# A nanobody against the toxin RelE

The target is RelE from Actinomycetes, the toxin of a bacterial addiction module.

Target sequence: MHIALRSVSLYAIEIEPEIQLWLESLSERDYVKVEALADLLAEQAETLGEPYSKHLGGKLRELRLSLPHRQVRITYWLAPGRRAVLLTVFPKTRRKETGQIERAHRAQAECESRHTAASNTYDRIWKD

Starting nanobody: EVQLVESGGGLVQAGGSLRLSCVASGIGASTNPMAWYRQPPGNERDWVATIRGSRLEYADSVKGRFTVSRDNAKNTLYLQMNSLEPEDTATYYCWDPPNLIWGQGTLVTVSS

The site spans a helix bearing the target's Glu18, Leu21, Trp22, Glu24 and Ser25, strands bearing Arg70, Val89 and Pro91, and another helix around Arg106. Numbering is sequential along each chain, with no antibody scheme.

Every structure and binding effect here is computed, not measured. Each candidate is compared with the parent sequence, the best design so far.

## Around the target's Leu21

Problem: The binder's Ala35, in CDR1, only grazes the target's Leu21. Does methionine in place of Ala35 improve binding?

Solution: No, predicted binding stays about the same, and the parent stands. Methionine reaches the target's Glu18 and Leu21, but the binder shifts and its Trp95 leaves Leu21. Gains and losses probably cancel.

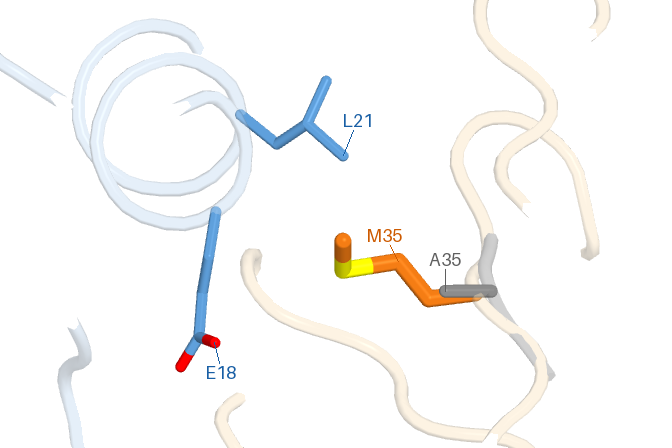
Methionine (new, orange) in place of Ala35 (old, gray) by the target's Glu18 and Leu21 (blue), with the old binder laid onto the new pose. Throughout, dashed lines are the polar contacts of just the one model drawn; the description keeps to bonds found in a majority of the models.

Problem: The binder's Pro97, in CDR3, rests on the target's Leu21. Is the interaction reinforced by leucine in place of Pro97?

Solution: No, it is predicted to be left much as is, so proline stays. Leucine lies against the target's Ser25 instead. The binder's Trp47 picks up Leu21 while its Trp95 loses Leu21 and Trp22, apparently an even trade.

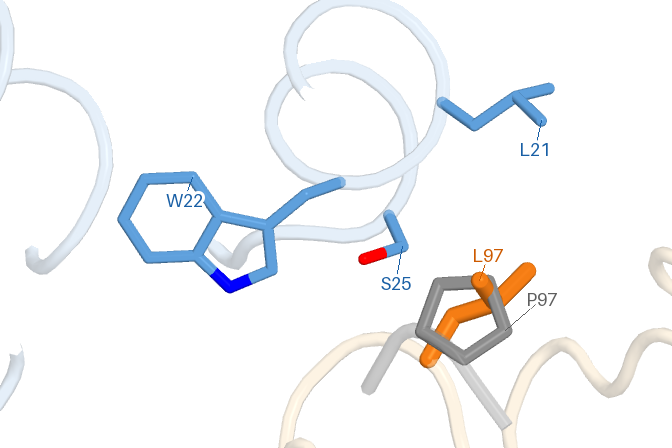
Leucine in place of Pro97, by the target's Leu21, Trp22 and Ser25.

## CDR3 and the target's strands

Problem: The binder's Leu100 nestles against the target's Trp22, Val72, Val89 and Pro91. What verdict does histidine in place of Leu100 deserve?

Solution: Very unfavourable; predicted binding falls sharply, and leucine stays. The complex cannot be modelled reliably, but a polar ring plausibly suits this greasy patch poorly.

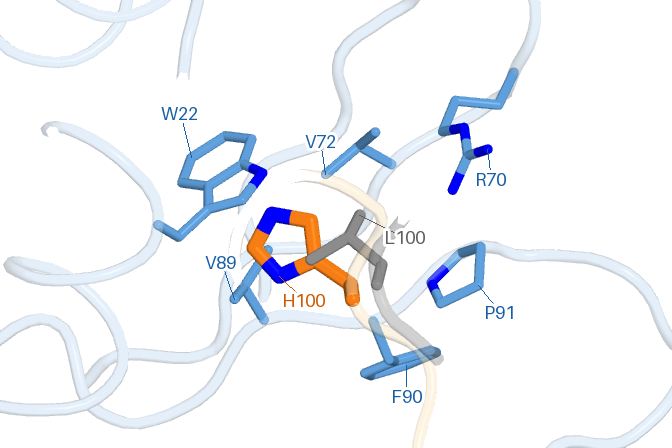
Histidine in place of Leu100, laid onto the parent's pose, by the target's Trp22, Val72, Val89 and Pro91.

Problem: At that same patch, does the binder attach better with phenylalanine in place of Leu100?

Solution: No, it is expected to attach less well, and leucine remains. Again the pose is too uncertain to read. Phenylalanine is hydrophobic too, so shape may also matter.

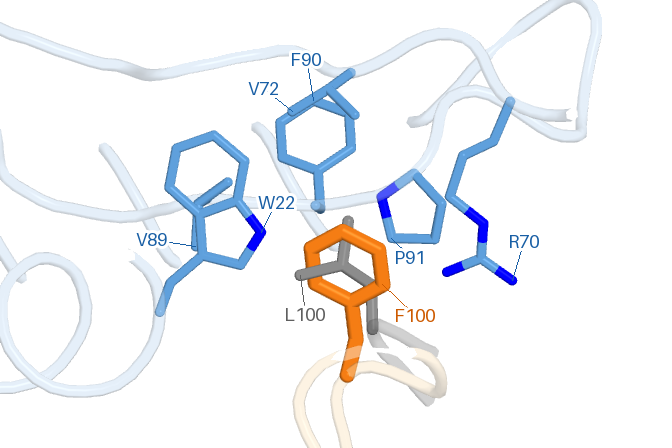
Phenylalanine in place of Leu100, by the target's Trp22, Val72, Val89 and Pro91.

Problem: The binder's Pro98 leans on the target's Ser25. Is the candidate with serine in place of Pro98 worse than the parent?

Solution: No, it is predicted to bind better and becomes the parent. Position 98 now makes a backbone hydrogen bond to the target's Arg70, and the binder's Pro97 takes over Ser25. Removing proline's rigid ring may let the loop settle.

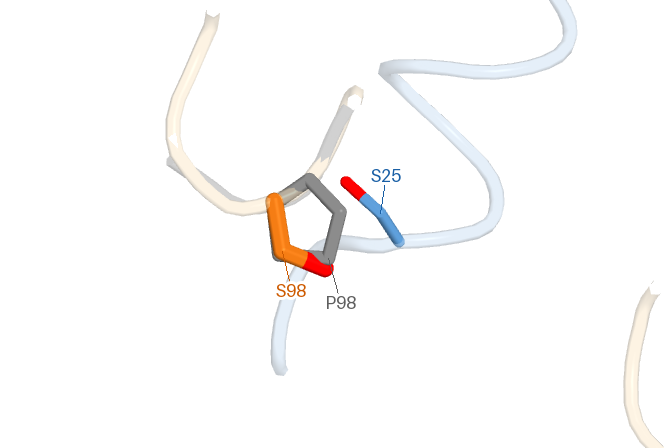
Serine in place of Pro98, by the target's Ser25.

## The helix face around Glu24

Problem: The binder's Pro33, in CDR1, just brushes the target's Leu21 and Ser25. Does phenylalanine in place of Pro33 strengthen binding?

Solution: Yes, predicted binding rises greatly, and the mutation is carried forward. The ring covers the target's Leu21, Glu24 and Ser25, probably burying helix surface that proline could hardly reach.

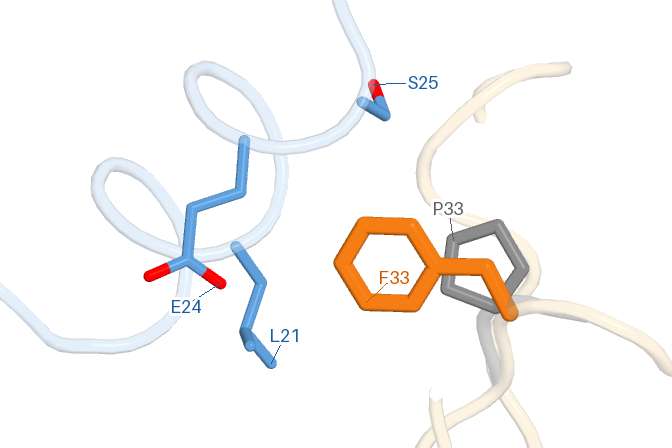
Phenylalanine in place of Pro33, by the target's Leu21, Glu24 and Ser25.

Problem: The binder's Arg52, in CDR2, forms a salt bridge with the target's Glu24. Does lysine in place of Arg52 reinforce the interaction?

Solution: Yes, it is predicted to be reinforced, and lysine joins the parent. It hydrogen-bonds to the backbone of Glu24, while the binder's Arg55 supplies the salt bridge. Holding Glu24 by both backbone and side chain may explain the gain.

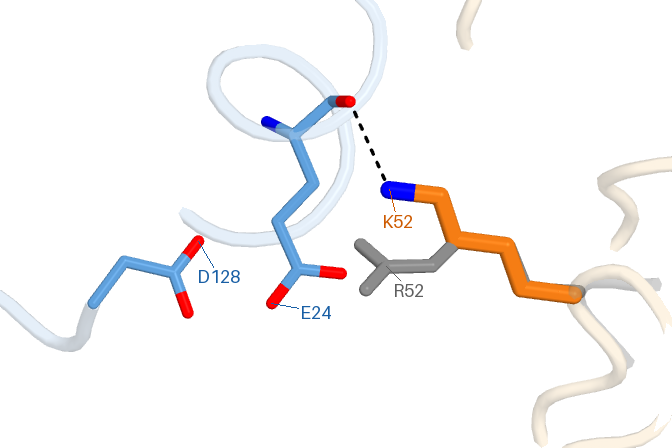
Lysine in place of Arg52, by the target's Glu24 and Asp128.

## CDR3, from Arg70 to Trp22

Problem: The binder's Ser98 bonds to the target's Arg70 through the backbone. How should we judge arginine in place of Ser98?

Solution: Neutral; predicted binding is about flat, and serine stays. The bond persists with no new contact, as suits an interaction that needs no particular side chain.

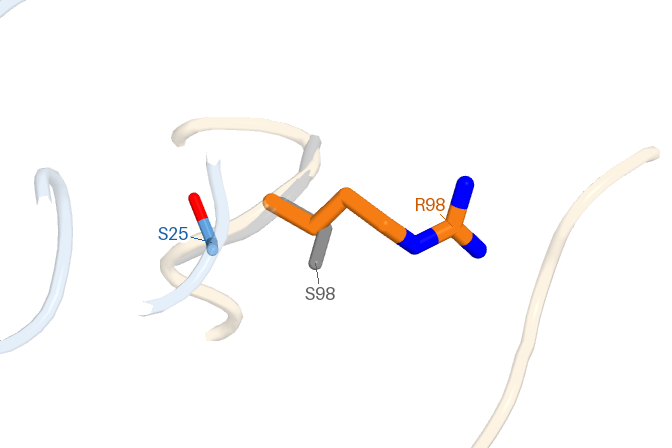
Arginine in place of Ser98, by the target's Ser25.

Problem: Given that backbone bond, does the binder hold on better with tyrosine in place of Ser98?

Solution: No, its predicted hold is weaker, so serine remains. Tyrosine keeps the bond and touches the target's Ser25, while the binder's Glu44 stops packing against the target's Arg106. These contacts do not clearly explain the decline.

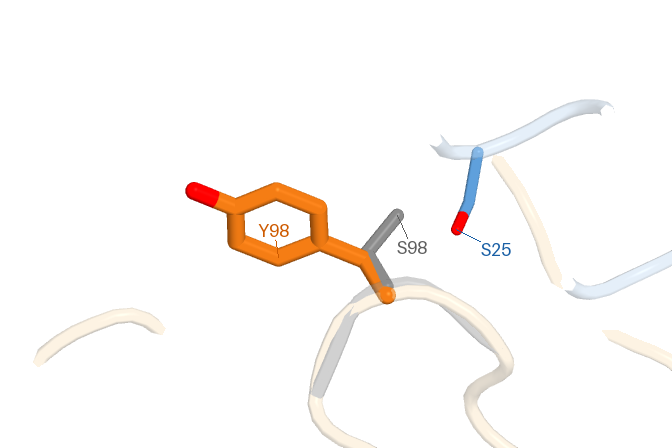
Tyrosine in place of Ser98, by the target's Ser25.

Problem: In the current parent, Leu100 contacts the target's Trp22, Val89 and Pro91. Does the candidate with threonine in place of Leu100 bind worse?

Solution: Yes, it is predicted to bind worse and is set aside. Threonine reaches only Trp22, and framework packing on the target's Pro17 and Arg106 lapses. It seems too short and polar for the patch.

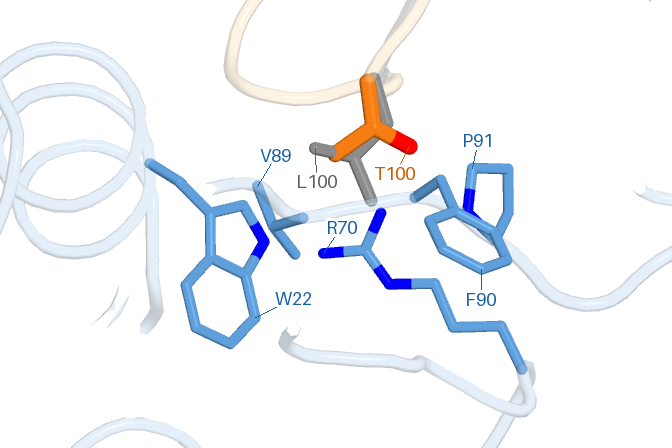
Threonine in place of Leu100, by the target's Trp22, Val89 and Pro91.

## Helix and strand contacts side by side

Problem: The binder's Phe33 spans the target's Leu21, Glu24 and Ser25. Does histidine in place of Phe33 raise binding?

Solution: No, predicted binding drops steeply, and phenylalanine stays. Histidine retains Glu24 and Ser25 but misses Leu21, probably a poor partner for a smaller, polar ring.

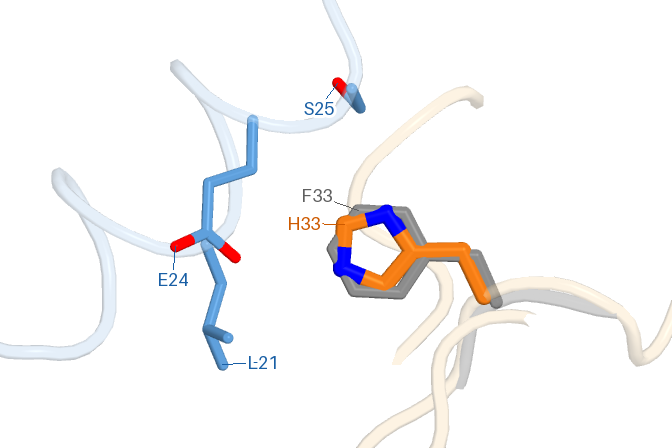
Histidine in place of Phe33, by the target's Leu21, Glu24 and Ser25.

Problem: Back at the backbone bond to the target's Arg70, is the interaction reinforced by histidine in place of Ser98?

Solution: No, it is expected to be little changed, and the parent stands. Histidine keeps that bond and adds another to the backbone of the target's Ser25, perhaps only replacing a bond to water.

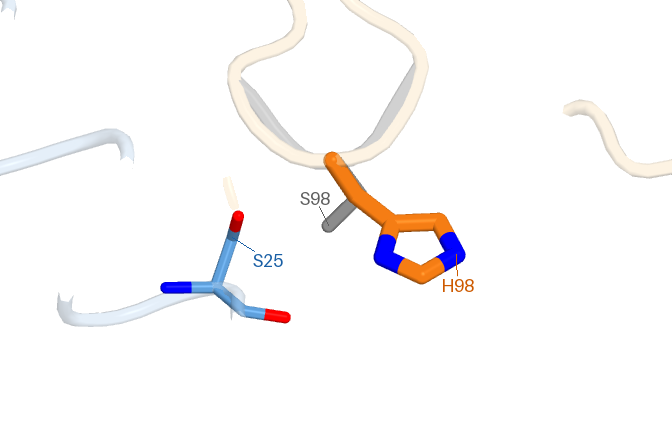
Histidine in place of Ser98, by the target's Ser25.

Problem: On the helix face at the target's Leu21, Glu24 and Ser25, what is the verdict on leucine in place of Phe33?

Solution: Unfavourable; predicted binding goes down, and the mutation is dropped. Leucine misses Leu21, and the binder's Lys52 trades its bond to Glu24's backbone for a salt bridge. Hydrophobicity without the ring's breadth appears insufficient.

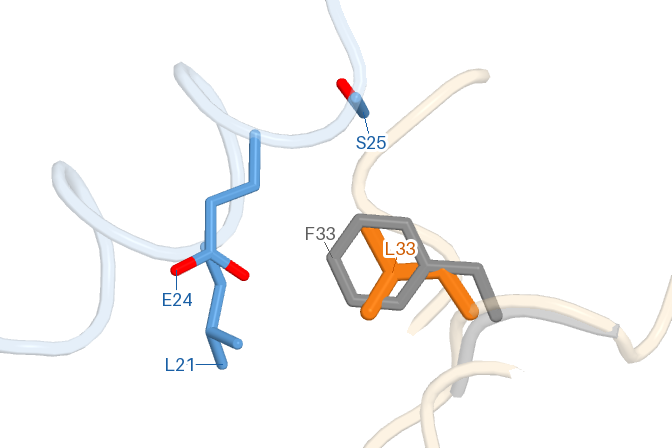
Leucine in place of Phe33, by the target's Leu21, Glu24 and Ser25.

Problem: Against the target's Trp22, Val89 and Pro91, does the binder attach better with glutamine in place of Leu100?

Solution: No, it is predicted to attach far less well, so leucine stays. Glutamine keeps Trp22 and Pro91 and hydrogen-bonds to the target's Arg70, but loses Val89. That bond probably cannot repay putting an amide on a nonpolar surface.

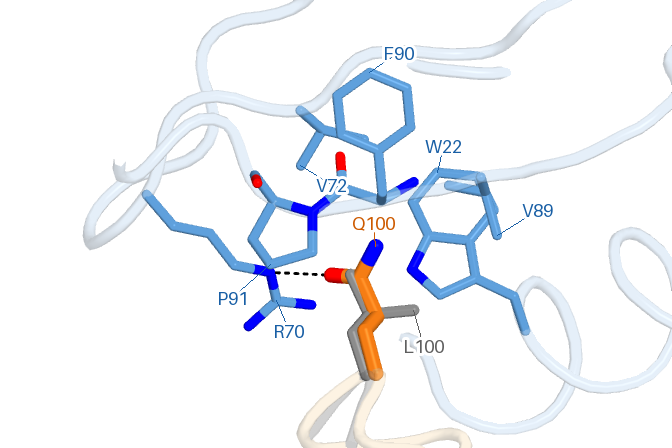
Glutamine in place of Leu100, by the target's Trp22, Arg70, Val89 and Pro91.

Problem: Return to the ring covering the target's Leu21, Glu24 and Ser25. Is tryptophan in place of Phe33 worse than the parent?

Solution: Yes, predicted binding is much worse, and phenylalanine remains. Tryptophan touches only Glu24, and framework packing on the target's Pro17 and Arg106 disappears. The larger ring may not seat properly.

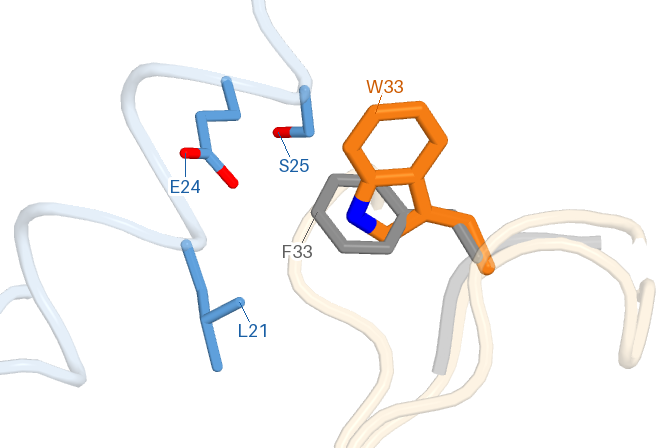
Tryptophan in place of Phe33, by the target's Leu21, Glu24 and Ser25.

Problem: On that same face, does valine in place of Phe33 improve binding?

Solution: No, computed binding is far weaker, and the parent stands. Valine keeps Leu21 but loses Glu24 and Ser25, and the binder's Arg55 loses its salt bridge. Reaching Leu21 alone seems inadequate.

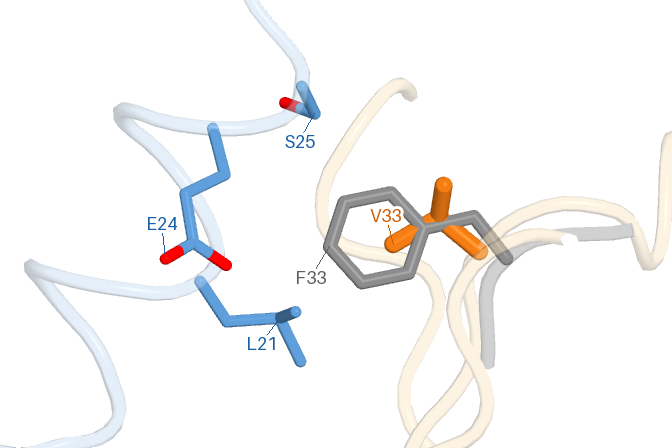
Valine in place of Phe33, by the target's Leu21, Glu24 and Ser25.

## The whole interface

The best design carries serine in place of Pro98, phenylalanine in place of Pro33 and lysine in place of Arg52. Its modelled interface is confident, and it is predicted to bind far better than the start.

Final nanobody: EVQLVESGGGLVQAGGSLRLSCVASGIGASTNFMAWYRQPPGNERDWVATIKGSRLEYADSVKGRFTVSRDNAKNTLYLQMNSLEPEDTATYYCWDPSNLIWGQGTLVTVSS

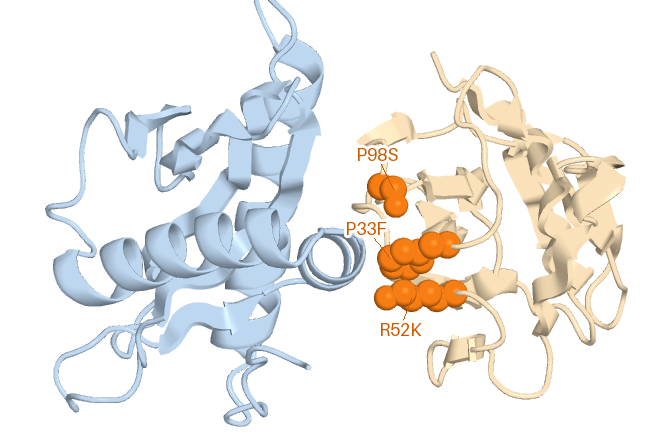
The final complex, with the target pale blue, the binder pale orange and the changed side chains as orange spheres.

The predictions favor two well-fitted hydrophobic side chains on the binder: Phe33 across the target's Leu21, Glu24 and Ser25, and Leu100 against its Trp22, Val89 and Pro91. The binder's Trp95, never mutated, also packs on Leu21 and Trp22. Around this core, they favor Lys52 and Arg55 sharing the target's Glu24, and a backbone bond from position 98 to its Arg70, with serine, arginine or histidine serving about equally.

They disfavor proline or tyrosine at 98, and polar, smaller or bulkier replacements at 33 and 100. An added contact is no guarantee of better predicted binding, especially when it displaces existing packing.